The surface covered by the binder was a largely helical face of the BRCA1-associated ATM activator 1-like protein of salmonid fish (Salmoninae), modelled from a sequence that may be a single domain. Aromatic and aliphatic side chains lay there among polar and basic ones, and the first two helices of an 88-residue minibinder rested across them.

Target sequence: MDSECLVLLPRVCAVLADPRQSLPDDTSFEKLLDWFTGLTKEDHGLALLESCPCLVDYISTVCLDKTTDPSMLSFSLKLSGLLAASQHGFNLLQDRSILGVAYDSARWQVAGLWEDPSVRIGWIHGLSSMMRHTQAFHFLDRA

Starting binder: LREELEEFIDSLEEFLEEVAREDAAGVLAKFANRLSKAVFRRLAKGDEDEEDDEEFIREVKRLLKEFLKDLAEEKARRRRRRRGRRRS

Folding the sequences together gives this model.
């Protein structure tokens, strides 16, 4: 809503991308996701998020890194779902070959990350966001 | 219309979150892999083909039925383990 909030997005991207800054903790990830979710509900908010290459770069780095942290993976899964809530966002992630890796539960089982509930929750939230994009899901098992 | 979709997805999320917190990670992993592939396949095709929507929905229903069966079997196995041997 407030255009001053939109100015903060480049600063958030700088934090996520800058190796000299501390990585966010679980509480910070939750606050960031709440903020991003709110932005997707505003006119042009999702397009704004998709215009920030740092978000896609972050997801790619976390999902392709051999030593990723469960909290970072959970955040990345949830964020990927927010970005993929549009066809354009989905195509951005698929063009980078991120989704097949990020949502491969067997990969995370082998790495020992699937045993962390935060990773499974991240998967659920991310995929659910994508399913809301596919409007076909509304009829399942009911009238 | 949109309200029904949101309520279904919210209910599914809540259910899966409950499963995710239980010691059923392996059963969830199998379902997760299959559902993810189905969703990505549908999204890659776009949203113009009603036949693709119907096929996707049937596939998700099938996956959910298999998941619920696997989950019930997992819970039954854990109960048998707690009790030791049941009389055959």
């Amino acid at each position: 809503m407030d255009s001053e909030c939109l100015v903060l997005l480049p600063r958030v991207c700088a934090v996520l991308a800058d190796p000299r800054q501390s990585l966010p903790d679980d509480t910070s990830f939750e606050k960031l996701l709440d903020w991003f979710t709110g932005l997707t509900k505003e006119d042009h908010g999702l397009a704004l998020l998709e215009s920030c290459p740092c978000l896609v770069d972050y997801i790619s780095t976390v999902c392709l890194d051999k030593t990723t942290d469960p909290s970072m993976l959970s955040f990345s899964l949830k964020l990927s779902g927010l970005l993929a809530a549009s066809q354009h966002g989905f195509n951005l992630l698929q063009d980078r070959s991120i989704l097949g890796v990020a949502y491969d539960s067997a990969r995370w089982q082998v790495a020992g990350l699937w045993e962390d509930p935060s990773v499974r929750i991240g998967w659920i939230h991310g995929l659910s966001s994508m399913m809301r994009h596919t409007q076909a899901f509304h009829f399942l098992d009911r009238a | 219309l949109r309200e029904e979709l949101e309520e279904f997805i919210d209910s599914l999320e809540e259910f899966l979150e409950e499963v995710a917190r239980e010691d059923a990670a392996g059963v969830l992993a199998k379902f997760a892999n299959r559902l993810s592939k189905a969703v990505f396949r549908r999204l890659a095709k776009g949203d113009e083909d009603e036949e693709d929507d119907e096929e996707f929905i049937r596939e998700v229903k099938r996956l959910l039925k298999e998941f619920l069966k696997d989950l019930a079997e997992e819970k039954a196995r854990r109960r048998r383990r707690r009790r030791g041997r049941r009389r055959s």

The structures were computed, and each outcome came from a prediction of the interface, not a measurement of affinity. Every variant was built on the reference, the best design up to that point, and compared with it. All replacements were in the binder.

For the variant with E13→D and L28→I, the predicted strength of binding shrank. In helix 1, the shorter aspartate kept the salt bridge to target R132 and added a hydrogen bond to S128, although binder E17 slipped off target I121. In helix 2, leucine 28 had touched target W114 and R120, whereas isoleucine reached only R120. Branching nearer the backbone may have cost this aromatic contact, but the replacements were not tested separately.

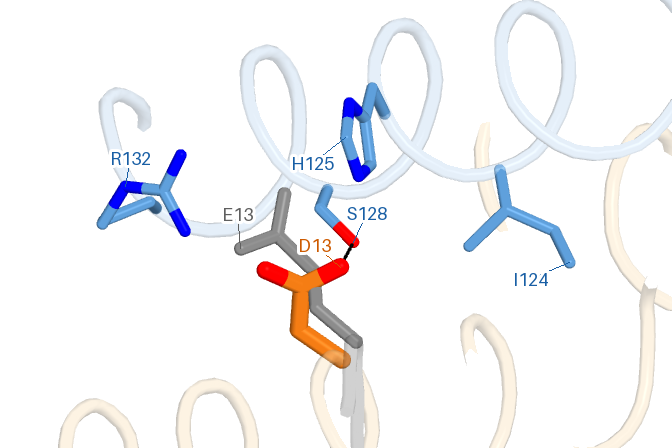
E13→D near target I124, H125, S128 and R132, with the old side chain gray, the new one orange and target residues blue. Throughout, dashed lines are the polar contacts of just the one model drawn; only those that persist from model to model count as bonds in the text.

With E13→Q, A25→E and F31→I, binding would probably be compromised. Neutral glutamine reduced the salt bridge with target R132 to a hydrogen bond. Glutamate 25 kept its backbone bond to target W114 and added packing there, while position 31 gave up a marginal touch on W123. The lost charge pair was a plausible cause, one that new hydrogen bonds from binder N33 apparently did not offset.

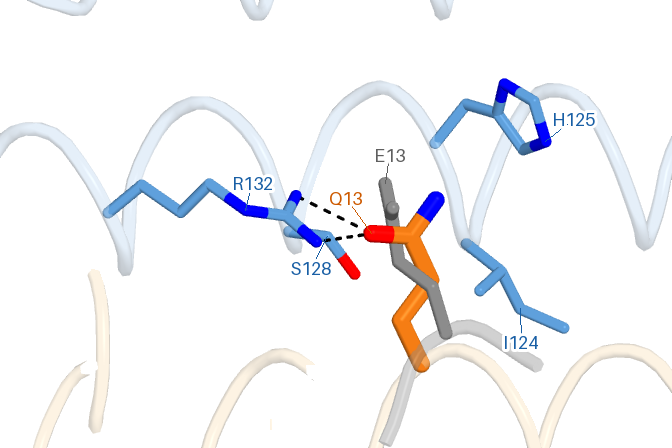
E13→Q beside target I124, H125, S128 and R132.

The combination of D10→Q, A29→H and K61→F was likely a severe setback. The complex could not be modelled with confidence, so only the old contacts offered clues. Binder D10 had formed a second salt bridge to target R132, and A29 had nestled against Q109 and W114. Position 61, in helix 3, had made no lasting contact. Lost charge and added bulk could both have contributed.

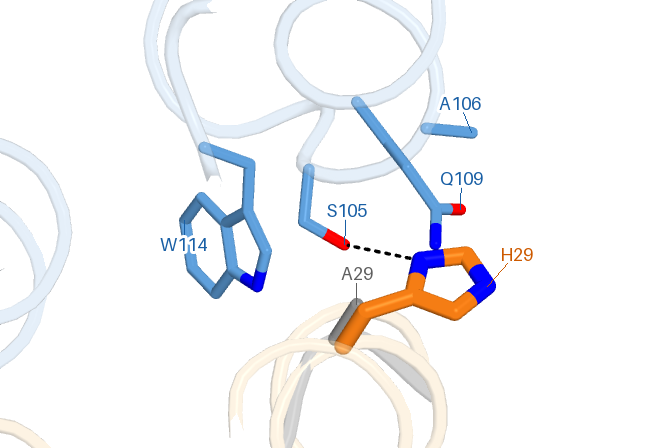
A29→H among target S105, A106, Q109 and W114.

The predicted consequence of E13→L and A32→E for complex formation was a large loss, and no reliable arrangement emerged. Leucine could not pair with target R132. Alanine 32 had sat against target W114 and W123, where a carboxylate would presumably be stripped of water with no countercharge to compensate.

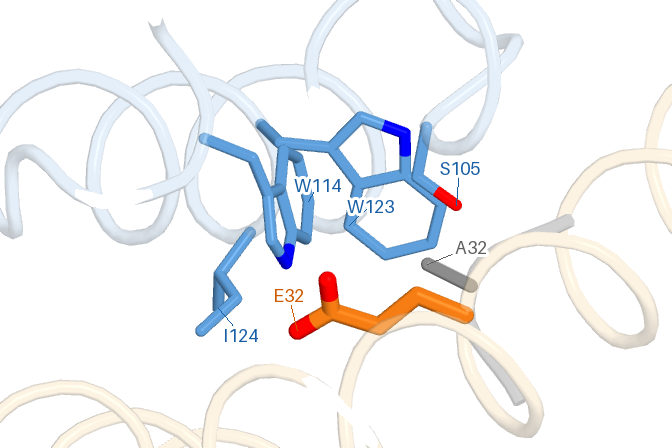
A32→E near target S105, W114, W123 and I124.

When A29→H and F56→Y were evaluated, the result was a looser predicted binder than the reference. Histidine spread over target S105, A106, Q109 and W114 and made hydrogen bonds to Q109 and the A106 backbone, but alanine's backbone bond to S105 was gone. Tyrosine 56, in helix 3, only grazed target M131. The imidazole may have disturbed a close approach of helix 2, despite its extra contacts.

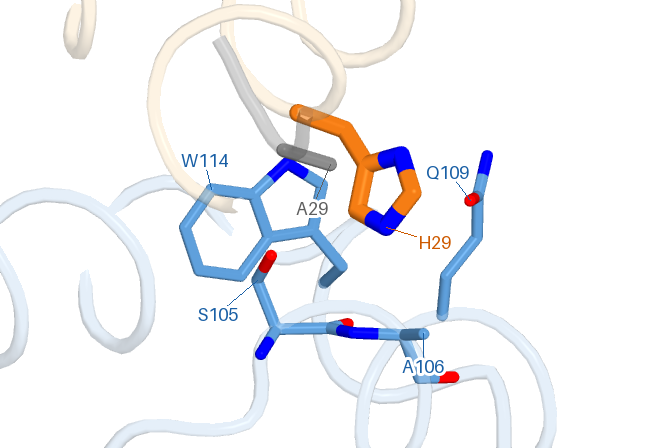
A29→H facing target S105, A106, Q109 and W114.

If the binder took on E13→K and F40→P, its engagement would likely be greatly impaired. No trustworthy complex was obtained. Lysine put a positive charge where glutamate had paired with target R132. Proline removed a ring that had lain against target L99, Y103 and M130 and, lacking an amide hydrogen, could also have disrupted helix 2.

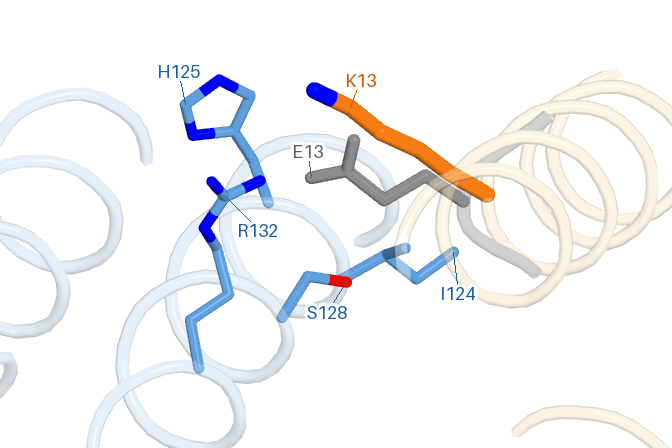
E13→K beside target I124, H125, S128 and R132.

Predicted binding weakened for the variant with E6→A, E13→D and L43→G. Position 6 held no contact before or after. Aspartate 13 again kept its salt bridge, and binder E17 again left target I121. Leucine 43 had filled a site among target F90, M130, H133 and T134, where glycine offered only a backbone hydrogen bond to Q87, probably a poor exchange for nonpolar packing.

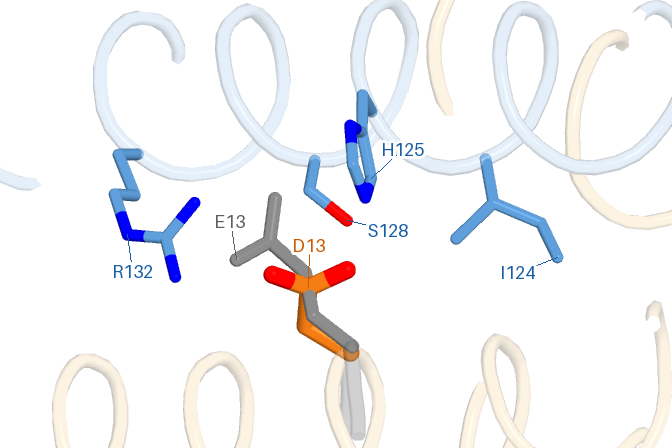
E13→D with target I124, H125, S128 and R132.

Were F8→L, E17→D and A29→S made, binding would probably suffer. Position 8 stayed clear of the target. Aspartate 17 retained the hydrogen bond to target H125 but lost the packing on I121, suggesting that glutamate's extra methylene was useful. Serine 29 added hydrogen bonds to target S105 and Q109, yet these may have gained little over bonds to water.

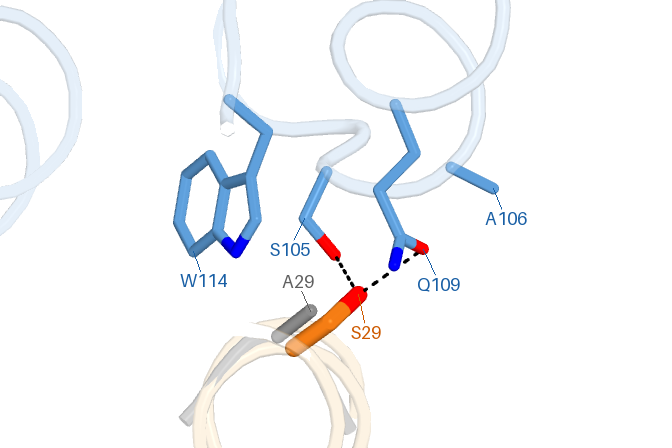
A29→S among target S105, A106, Q109 and W114.

Pairing E17→D with A32→P was likely a major setback, and the binder found no dependable placement. Glutamate 17 had spanned target I121 and H125. Proline, the more suspect replacement, fell within helix 2 just where it met target W114 and W123, so a kink could have displaced several neighbouring contacts.

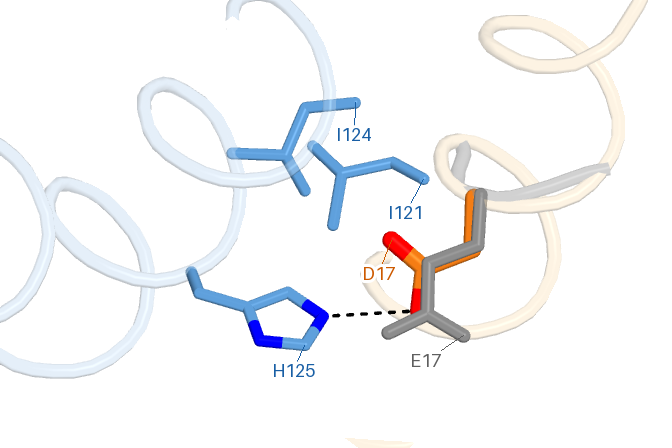
E17→D near target I121, I124 and H125.

For E6→L with E48→P, the computed consequence was a gain, and this variant became the reference. Neither glutamate had held on to the target. Leucine 6 now lay against target R132, whose long aliphatic stem can support nonpolar packing. Proline 48 brushed T134 from the loop after helix 2, where its rigidity may have been useful. The credit could not be divided between them.

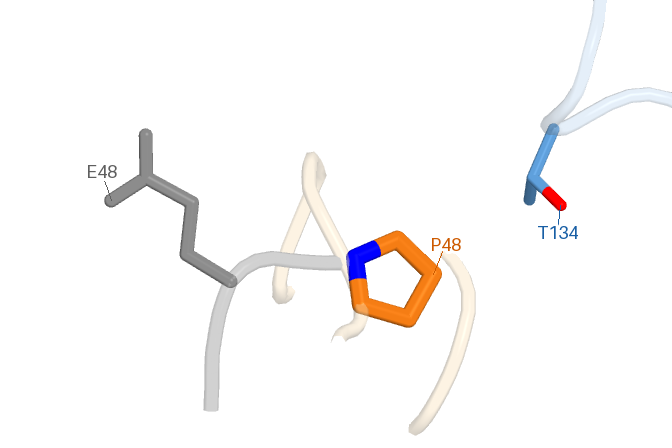
E48→P near target T134, with the old binder superimposed on the new pose.

Next evaluated were E22→M and D47→E, which gave a tighter predicted binder and were both carried forward. Methionine 22, in a loop, skimmed target R120 just as glutamate had, and glutamate 47 gained only a faint touch on H138. Elsewhere, binder L12 settled against target M131. The contacts at the replaced positions did little to explain the gain.

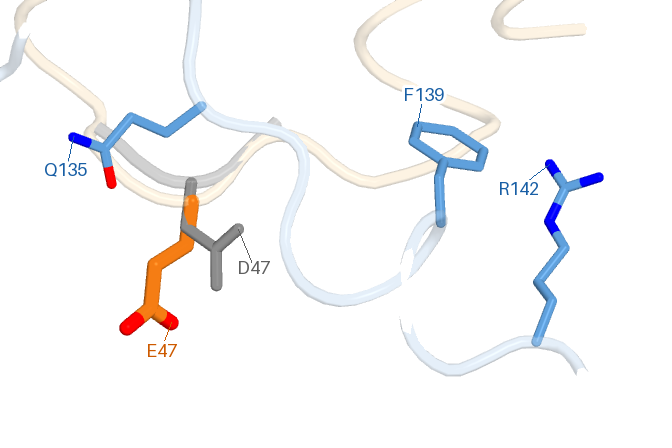
D47→E near target Q135, F139 and R142.

If the binder took on L6→Y and F56→L, its engagement would likely be preserved, and the reference was left unchanged. Tyrosine still rested on target R132 and added a hydrogen bond to its backbone. Leucine 56 touched target M131 as phenylalanine did in the reference. Both positions seemed to accept aromatic or aliphatic side chains.

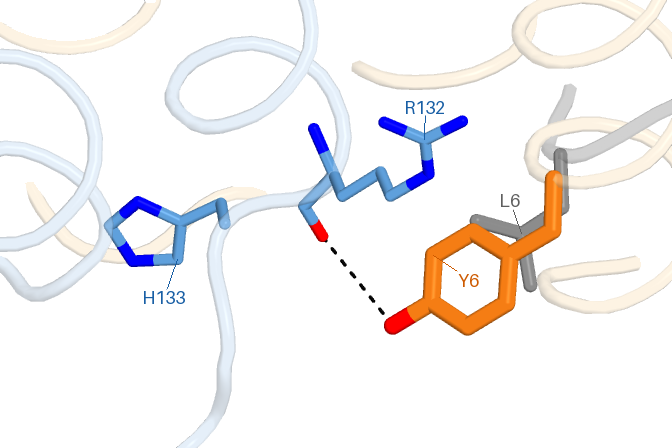
L6→Y beside target R132 and H133.

With L12→Y and A25→L, the predicted strength of binding fell sharply. Tyrosine lost leucine's contact with target M131. Leucine 25 kept the backbone bond to W114 and reached E115, but binder A20 came away from target I121, and binder S36 from L127. The two larger side chains may have altered the seating of both helices.

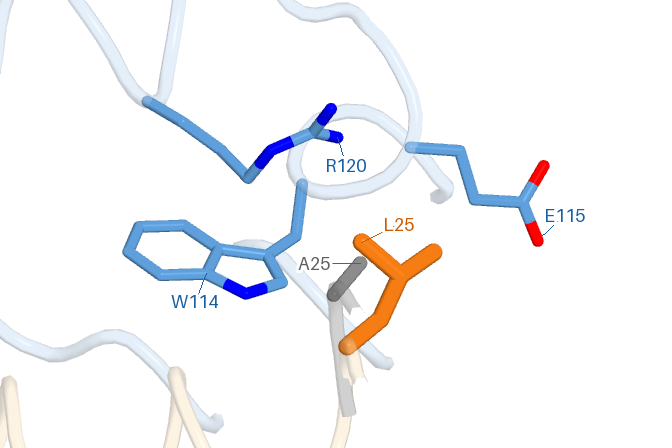
A25→L near target W114, E115 and R120.

If E13→L and A32→H were made, binding would probably be compromised. Histidine still met target W114 and W123. Leucine 13 touched S128 and M131, but the salt bridge vanished, and binder L6 and I9 also left target R132 while binder L12 left M131. This suggested that the charge pair helped hold helix 1 in place, although bulk at position 32 could have shared the blame.

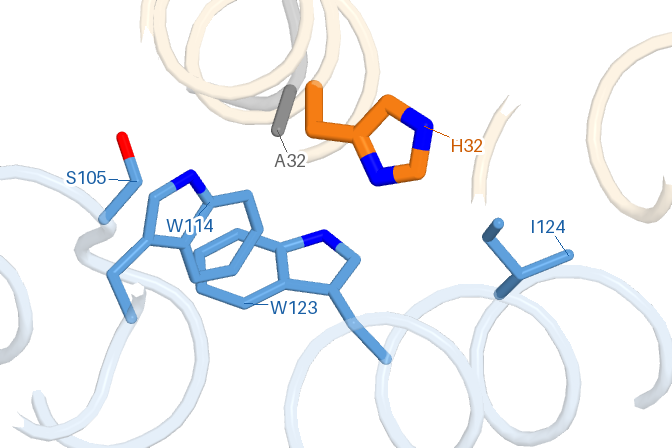
A32→H near target S105, W114, W123 and I124.

The set A25→T, F40→Y and D53→N was likely a setback. Threonine kept alanine's contacts, and asparagine 53 scarcely reached target L140. Tyrosine 40 lay against target L99 and G100, giving up phenylalanine's contacts with Y103 and M130. Its hydroxyl may have drawn the ring out of a nonpolar site.

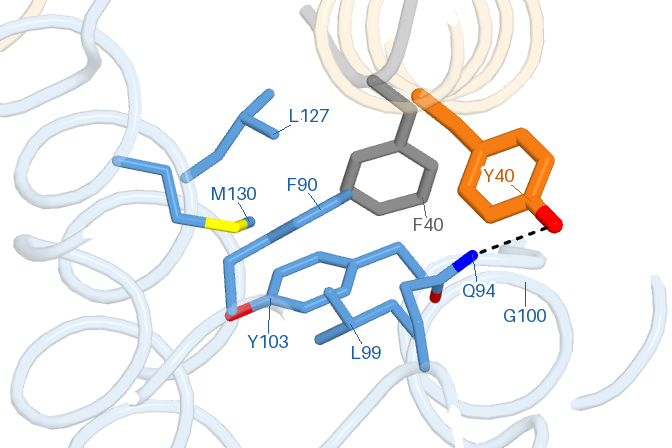
F40→Y among target F90, Q94, L99, G100, Y103, L127 and M130.

The modelled consequence of I9→E and L12→Y was a loss, and the binder shifted on the target. Isoleucine 9 had packed against target M131 and R132, whereas glutamate lay by F137. Tyrosine 12 again made no lasting contact, binder F56 left M131, and the salt bridge from binder D10 broke. The neighbourhood of target M131 appeared to need nonpolar partners.

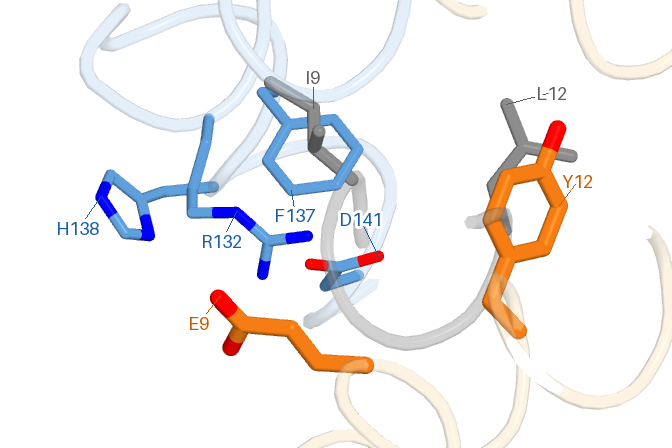
I9→E and L12→Y with target R132, F137, H138 and D141, the old binder superimposed on the new pose.

Evaluation of L6→R and A32→G gave a binder predicted to be about as tight as the reference, which was retained. Arginine 6 lost the packing on target R132, and glycine kept only a slight touch on W123. Leucine 6 thus seemed dispensable, and what mattered at position 32 was perhaps smallness more than the methyl group itself.

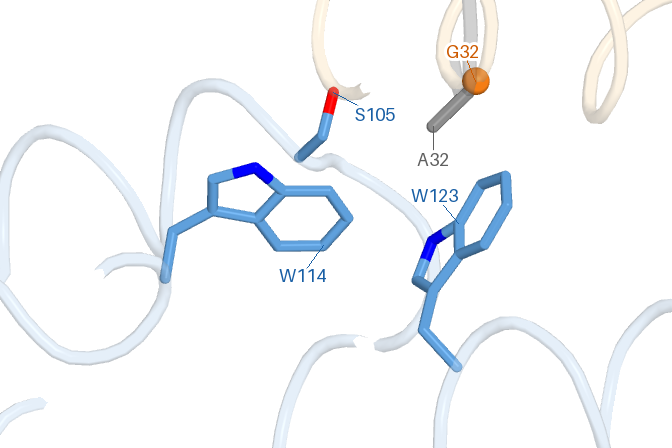
A32→G near target S105, W114 and W123.

If the binder took on L5→Y, P48→F and D49→S, its engagement would likely be enhanced, and this variant became the reference. Leucine 5 had no steady contact in the preceding reference, but tyrosine formed a hydrogen bond to the backbone of target M131. Position 48 traded proline's packing on target H138 for an aromatic ring against H133, while position 49 remained out of contact. Either new ring could have helped.

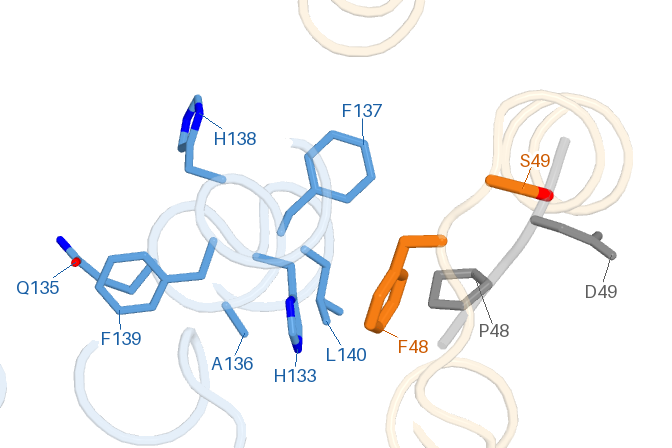
P48→F and D49→S near target H133, Q135, A136, F137, H138, F139 and L140.

That variant was the best overall and was predicted, with a confidently modelled interface, to bind far better than the starting design. It differed from the start by L5→Y, E6→L, E22→M, D47→E, E48→F and D49→S.

Final binder: LREEYLEFIDSLEEFLEEVARMDAAGVLAKFANRLSKAVFRRLAKGEFSEEDDEEFIREVKRLLKEFLKDLAEEKARRRRRRRGRRRS

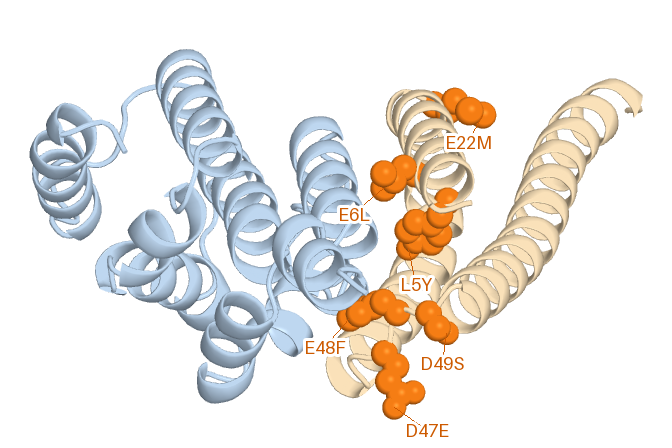
The whole final complex, with the target pale blue, the binder pale orange and side chains that differ from the start as orange spheres.

The predictions favored keeping the centre of the interface and building at its margins, though replacements always came in groups and single-position preferences remained inferences. On helix 1, they favored acidic D10 and E13 facing target R132, aliphatic I9 and L12 against target M131, and a glutamate at 17 long enough to span target I121 and H125. On helix 2, they favored small residues at 25, 29 and 32 and leucine at 28 around target W114, followed by nonpolar F40 and L43 on the patch formed by target F90, L99, Y103 and M130. At the margins, tyrosine at 5 and phenylalanine at 48 accompanied a predicted gain, and position 6 was permissive. The predictions disfavored removing or reversing the charges opposite target R132, adding bulk or charge beside the target's tryptophans, putting tyrosine at 12 or 40, emptying the site filled by L43, and placing proline within helix 2.